Client: One lysine stands out at this site, at the end of a target helix where both antibody chains meet it. The target is a bacterial dinitrogenase iron-molybdenum cofactor biosynthesis protein.

Its sequence is: MKICITSQGNNLDSEIDPRFGRCKYFIFVDKDGLEFEAIQNPNVEARGGAGIQSGQLVAGREVEAVLTGNVGPNAFETLKAANIDVITGLSGTVKEAIARYKKGEFEVTQGPSVSSKFGLPS

My starting antibody Fv is: VH: QVQLEQSGAEVKKPGSSVKVSCKASGPGFIDFGISWVRQAPGQGLEWMGRINPRRGEINYAQKFQGRVTFTADKSTATSYMELRSLKSEDTAVYYCARPVHGPGGEASVVWGLGTTVTVSS VL: DIVMTQSPLSLPVIPGEPASISCRSSQSHLNPIYKNNLDWYLQKPGQSPQLLIYLLSKRASGVPDRFSGSGSGTDFTLTISRVEAEDVGVYYCLQENTNGLMTFGGGTKLEIK

Computed backbone of the complex, before any changes:
Amino acid sequence: MKICITSQGNNLDSEIDPRFGRCKYFIFVDKDGLEFEAIQNPNVEARGGAGIQSGQLVAGREVEAVLTGNVGPNAFETLKAANIDVITGLSGTVKEAIARYKKGEFEVTQGPSVSSKFGLPS
Amino acid sequence: QVQLEQSGAEVKKPGSSVKVSCKASGPGFIDFGISWVRQAPGQGLEWMGRINPRRGEINYAQKFQGRVTFTADKSTATSYMELRSLKSEDTAVYYCARPVHGPGGEASVVWGLGTTVTVSS
Amino acid sequence: DIVMTQSPLSLPVIPGEPASISCRSSQSHLNPIYKNNLDWYLQKPGQSPQLLIYLLSKRASGVPDRFSGSGSGTDFTLTISRVEAEDVGVYYCLQENTNGLMTFGGGTKLEIK
């Protein structure tokens, strides 16, 4: 089984992309950390449904968990339906998130999350 | 705040077993790895292993493989460490430890106060 | 298994001066994820251990910036830029290998002269 991290770049030293549906890259890594695959997200500029489309993309790859900053309701439901654990609120580098995940440092998110844009009322 | 409450001190005879408990306060018990570490009198820290209740993954240090068993009870938020075939050199303080997060998401670790196990004839 | 060797075993220091503690891993071949997965702990007299540094150089929650970690390969260093009386205790490094097994170093006792 693999884990998926949303990333701003195509390698393990890249910063986590806080967005799930419109992240720049998905990084898929084996839990032993020896091999990874970076996929440029085709849904970055989707007019709508990026959360569902990205959730389906990740669900099509034997993934046990997604590590990201924020996840919207549609993405969360898509991932949950595929029995994929969702971990939110992460920042820092992709490799950092992998190491902390393996130590069991993260709580699994029980519902969708949404980042506030700067200046938006909440 | 997360707190780890460990069972009380035990005095055991050689050849017997001991089972130490570690009850976690707060939600999310199944998500976090629980580590077991011991410290013999006047000695350094010795990592015994880790259990992840959600994934069912357990890692035992090689020295304890075959003699130690970790279990977790999700309904009571309690982890257990059982050490069998006790010897006098197993006399130590046994700690459980669990990760937590600071306000900025930085790591930290909560430790139990330790359980003293004395093995003597 | 990895063997973690710390030096010195005992480190007497004058308050206000810097201190440096070394930790060496017996295994030079670590995968890219775990090569920097080294933590530092402090155990003050009569207390449970407390995390100081994780992932080689990151300070744990509440740890003052006089503590810093560095290193690469098999050689790691904890630096205290200005030792304070409250820093006394035993310092341990801790490294995780690719199998998820962890190993403590033997400890370094920091004392005030």

Consultant: That is target K103, which forms a salt bridge with LC D39, hydrogen-bonds to LC N37 and rests against HC R50. HC and LC are the binder's heavy and light chains, each numbered sequentially. All structures and binding effects here come from computation, not measurement.

Client: Is the HC F32D variant better, worse or the same as its parent, meaning the best design so far?

Consultant: Far worse, by prediction. In CDR-H1, the phenylalanine lies against target E105, F106 and E107, whereas the variant has no reliable pose. Aspartate removes the ring and brings negative charge near glutamates, and either could hurt.

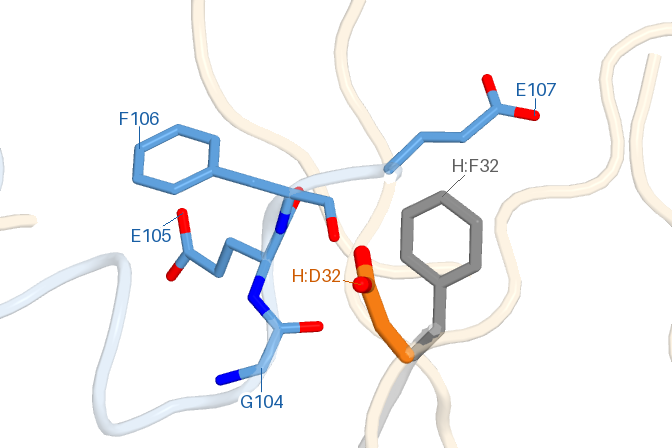
HC F32D laid onto the parent's pose near target G104 to E107, with the old side chain gray, the new one orange and target residues blue. Each close-up shows one of several predicted models, with close polar atoms joined by dashes; only those that persist from model to model count as bonds in the text.

Client: Following HC D31H, how does the binder compare with the parent?

Consultant: It is predicted to bind much worse. This CDR-H1 aspartate touches target E107 and V108 and hydrogen-bonds to the V108 backbone. The histidine variant cannot be placed confidently. That bond may be worth more than relief from the like charge of E107.

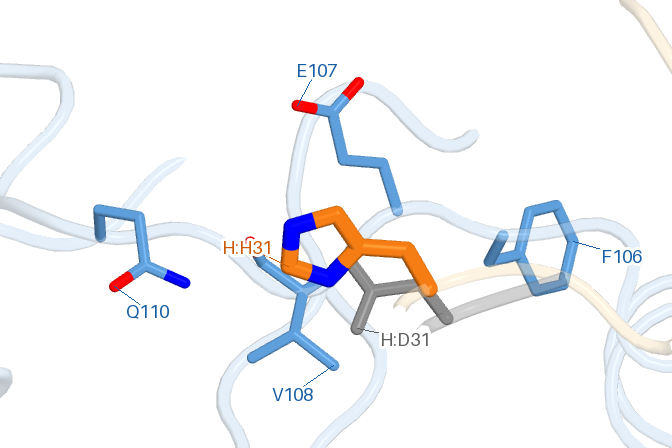
HC D31H beside target F106, E107, V108 and Q110.

Client: Is the HC D31G variant predicted to bind more strongly?

Consultant: No, it appears far weaker in the prediction, with no dependable pose. Glycine has no side chain to reach the target V108 backbone, and it may also loosen the loop. Histidine's bulk therefore seems an incomplete explanation for this position's sensitivity.

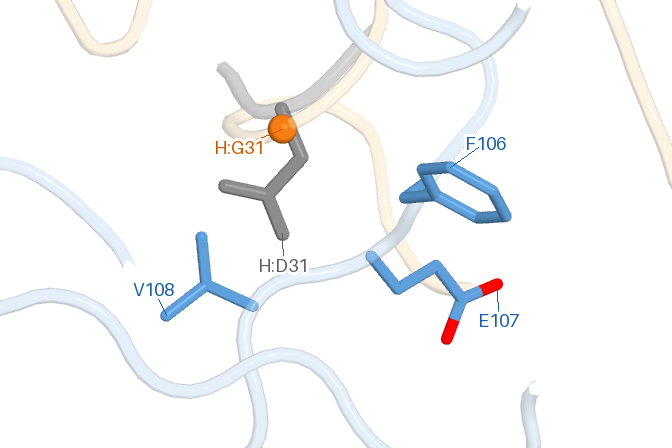
HC D31G beside target F106, E107 and V108.

Client: Is HC D31G together with LC K58P better, worse or the same?

Consultant: Much worse, as modelled. The glycine only grazes target G104 and F106. In CDR-L2, proline still touches target E96 but lacks the lysine's salt bridge to it. The binder shifts, gaining contacts with target S91, K95 and R100 while losing others, including the bridge from HC E57 to target K31. Since HC D31G is already damaging alone, the proline's share is unclear.

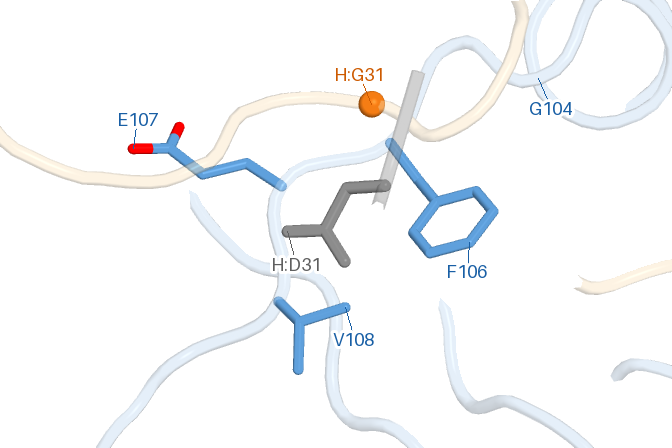
HC D31G with target G104, F106, E107 and V108.

Client: After HC A107Y, how does binding compare?

Consultant: It is expected to be far worse. The CDR-H3 alanine just brushes target R100 and E105, and with tyrosine no trustworthy pose emerges. There may be too little room for a large ring.

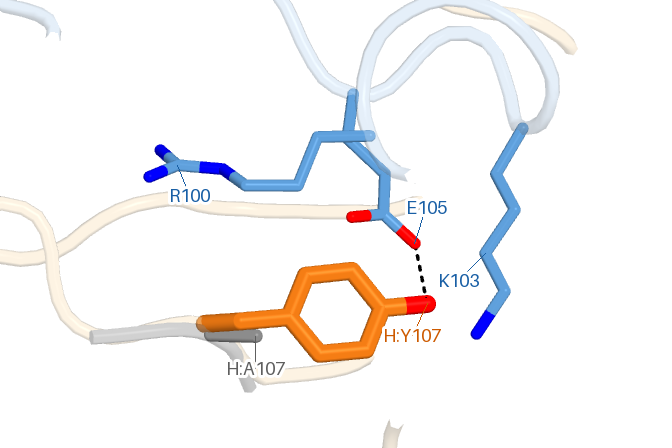
HC A107Y near target R100, K103 and E105.

Client: Is HC F32R with HC R54Y predicted to bind more strongly?

Consultant: No, predicted binding is much weaker. These swaps remove the ring lying along target E105 to E107 and the CDR-H2 arginine that pairs with target D85 and touches V108. Either loss could matter, but the pose is too uncertain to describe new contacts.

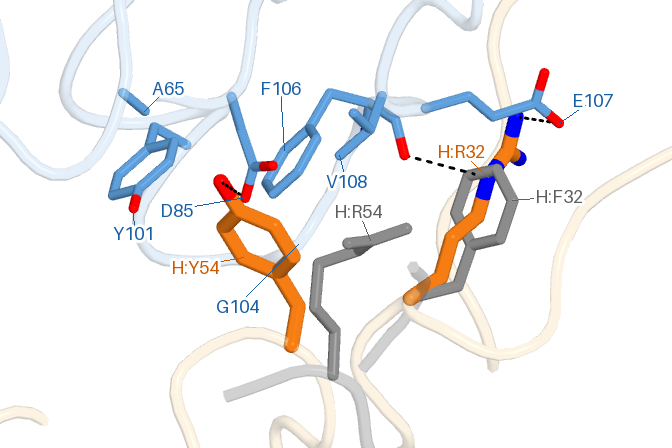
HC F32R and HC R54Y with target residues including D85, F106, E107 and V108.

Client: Is HC D31S plus HC R50Y better, worse or the same as the parent?

Consultant: Far worse, computationally, and without a settled pose. Serine may be too short to reproduce the aspartate's bond to target V108, while a rigid tyrosine in CDR-H2 may fit poorly where arginine leans on target K103. The effects cannot be separated.

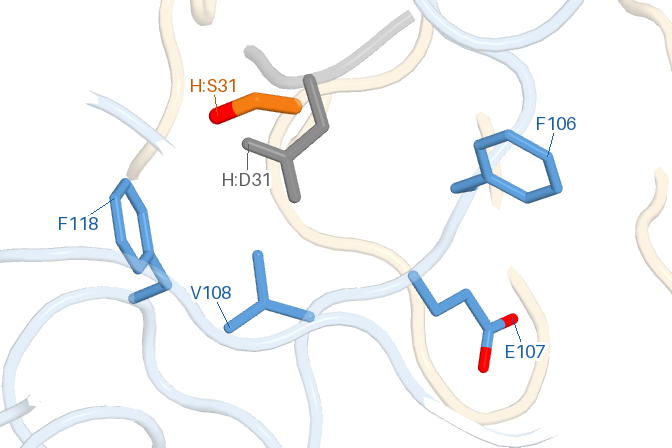
HC D31S with target F106, E107, V108 and F118.

Client: Following HC H101Q, how does the binder compare?

Consultant: It is predicted to bind better, and it becomes the parent. The CDR-H3 histidine hydrogen-bonds to the target E105 backbone and touches F106. Glutamine keeps the bond but gives up that touch, while HC R55 gains a bond to the target Y101 backbone. A flexible amide may let the loops settle more favorably, though the local contacts alone do not explain the gain.

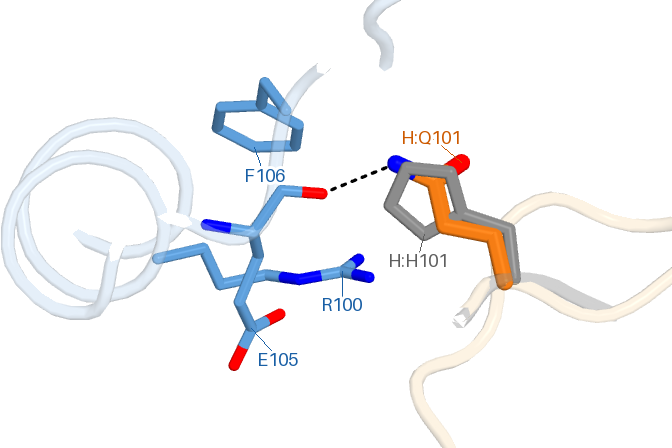
HC H101Q beside target R100, E105 and F106.

Client: On that parent, is HC R55V with HC Q101F predicted to bind more strongly?

Consultant: No, it is modelled as far weaker. The CDR-H2 arginine's hydrogen bonds to target Y101 give way to valine resting against M1, Y101 and K102. Phenylalanine touches target E105 and F106 but lacks glutamine's backbone bond. The binder moves, and HC D31 loses its bond to target V108, although HC N52 gains backbone bonds to target Y101 and K102. Hydrophobic contact seems a poor substitute here, but neither swap is isolated.

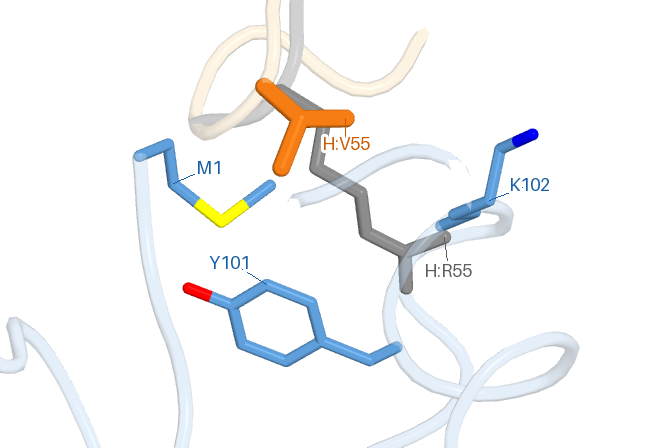
HC R55V near target M1, Y101 and K102, with the parent laid onto the variant's pose.

Client: Is LC L55D better, worse or the same?

Consultant: Much worse, in prediction. This CDR-L2 leucine sits against target E96 and R100 on the helix, and the variant has no convincing placement. Although aspartate could in principle pair with R100, it offers less nonpolar surface and may be repelled by E96.

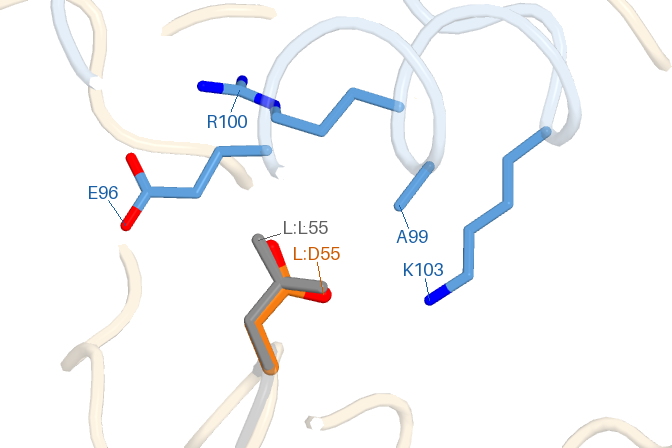
LC L55D laid onto the parent's pose beside target E96, A99, R100 and K103.

Client: With HC D31I and HC R55E, how does the binder compare?

Consultant: Its computed binding is far worse, and its pose is unresolved. Isoleucine's side chain cannot hydrogen-bond to target V108, and glutamate cannot donate the bond that arginine gives the target Y101 backbone. Either could account for the drop.

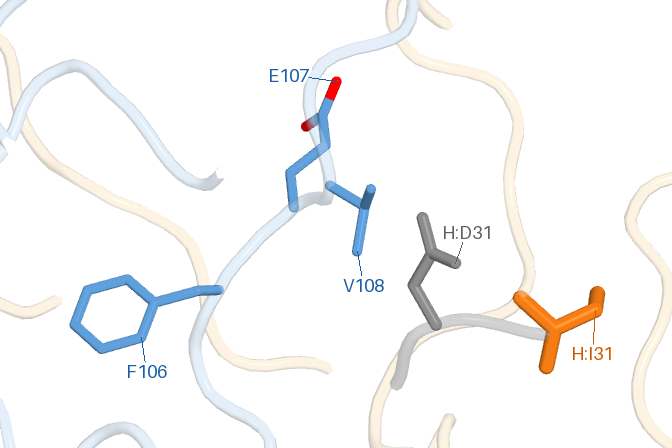
HC D31I beside target F106, E107 and V108.

Client: Is HC G33L with LC N37G predicted to bind more strongly?

Consultant: No, it is expected to bind much more weakly. The CDR-H1 glycine bonds backbone to backbone with target G104; leucine touches K103 and G104 but loses that bond. In CDR-L1, replacing asparagine reduces a hydrogen bond with target K103 to a faint touch. HC R50 also leaves target K103, and HC R55 turns from target Y101 to E64. Together, the swaps appear to disrupt the fit around the helix end.

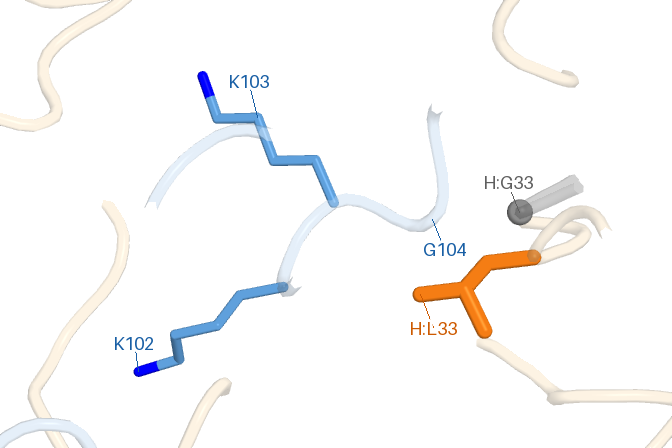
HC G33L beside target K102, K103 and G104.

Client: Is HC R50I plus LC N37V better, worse or the same?

Consultant: Far worse, as predicted, with no credible pose. In the parent, the arginine lies against target K103 and the asparagine hydrogen-bonds to it. Branched hydrophobic side chains may leave that lysine's charge poorly accommodated, though I cannot divide the effect between them.

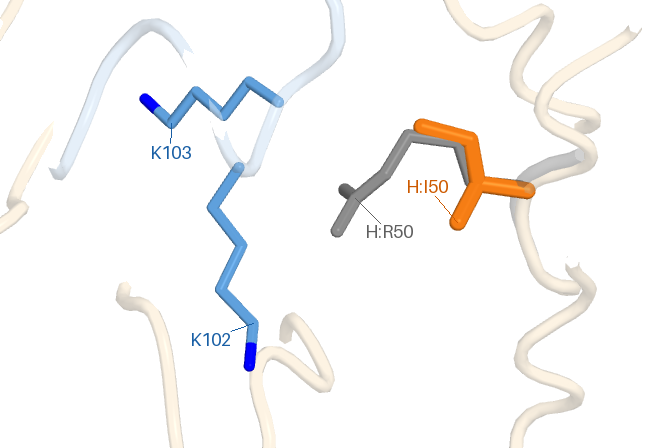
HC R50I laid onto the parent's pose near target K102 and K103.

Client: Following HC V100Q and HC A107S, how does the binder compare?

Consultant: It is predicted to bind better, so both CDR-H3 swaps join HC H101Q in the parent. Valine has no steady target contact, and glutamine only skims target E105. Serine turns alanine's light touch into a hydrogen bond with E105, and HC Q101 now meets target F106. A small hydroxyl group plausibly fits where tyrosine does not, but neither swap can take the credit alone.

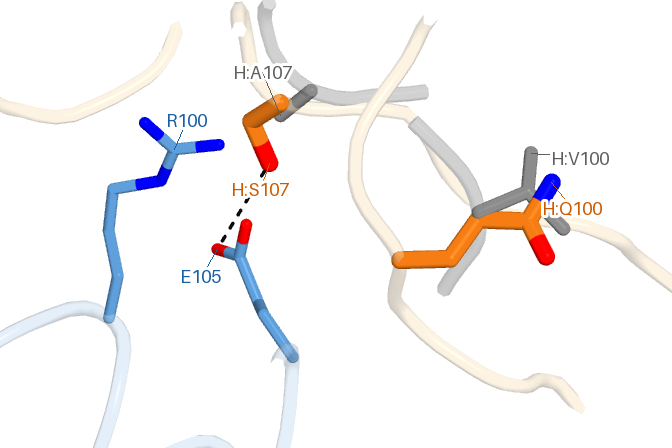
HC A107S and HC V100Q beside target R100 and E105.

Client: Is the HC R55H variant predicted to bind more strongly?

Consultant: No, modelled binding is far weaker. Histidine still touches and hydrogen-bonds to target Y101, but it loses arginine's bond to that residue's backbone. Elsewhere, HC R54 gains a bond to target Y101, HC Q101 gains one to target G89, and some like-charge encounters disappear. Arginine's reach or charge may matter, but these contacts do not explain so large a drop.

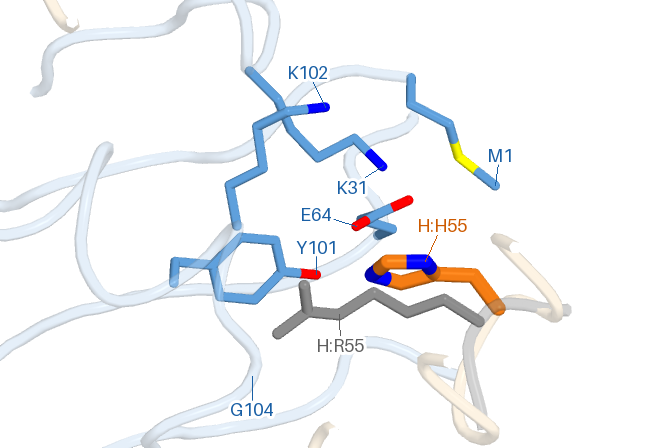
HC R55H with target residues including K31, E64, Y101 and K102.

Client: Which design comes out best overall?

Consultant: The one carrying HC V100Q, HC H101Q and HC A107S. It is predicted to bind far better than the start, with a confidently modelled interface.

Its sequence is: VH: QVQLEQSGAEVKKPGSSVKVSCKASGPGFIDFGISWVRQAPGQGLEWMGRINPRRGEINYAQKFQGRVTFTADKSTATSYMELRSLKSEDTAVYYCARPQQGPGGESSVVWGLGTTVTVSS VL: DIVMTQSPLSLPVIPGEPASISCRSSQSHLNPIYKNNLDWYLQKPGQSPQLLIYLLSKRASGVPDRFSGSGSGTDFTLTISRVEAEDVGVYYCLQENTNGLMTFGGGTKLEIK

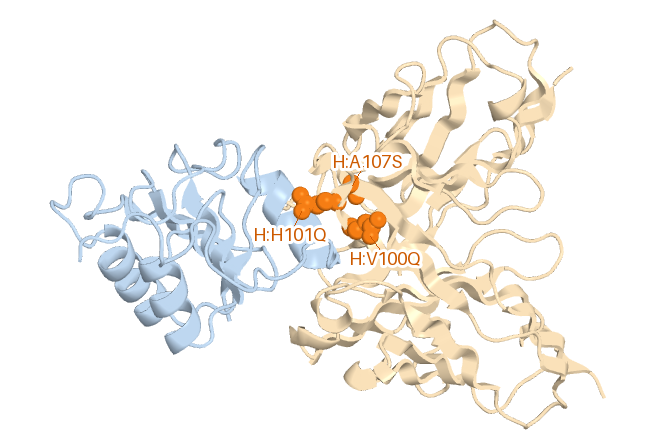
The whole final complex, with the target pale blue, the binder pale orange and side chains that differ from the start as orange spheres.

Client: What does this target want from a binder?

Consultant: The predictions favor polar partners for target K103, namely LC N37 and LC D39. Along the preceding helix, they favor nonpolar LC L55 against target E96 and R100, and long, positive HC R55 reaching target Y101. The following loop suits HC G33 at target G104, aromatic HC F32 along target E105 to E107, and HC D31 bonding to the target V108 backbone despite the nearby like charge. The best design also keeps salt bridges from HC R54, HC E57 and LC K58 to target D85, K31 and E96 respectively, though no variant isolates them.

The predicted gains come from neutral polar side chains in CDR-H3 near target E105 and F106: glutamines at HC 100 and 101, and a small serine at HC 107. The predictions disfavor a bulky ring at HC 107, aspartate in place of hydrophobic residues beside target glutamates, and swaps that give up hydrogen bonds to the target's backbone.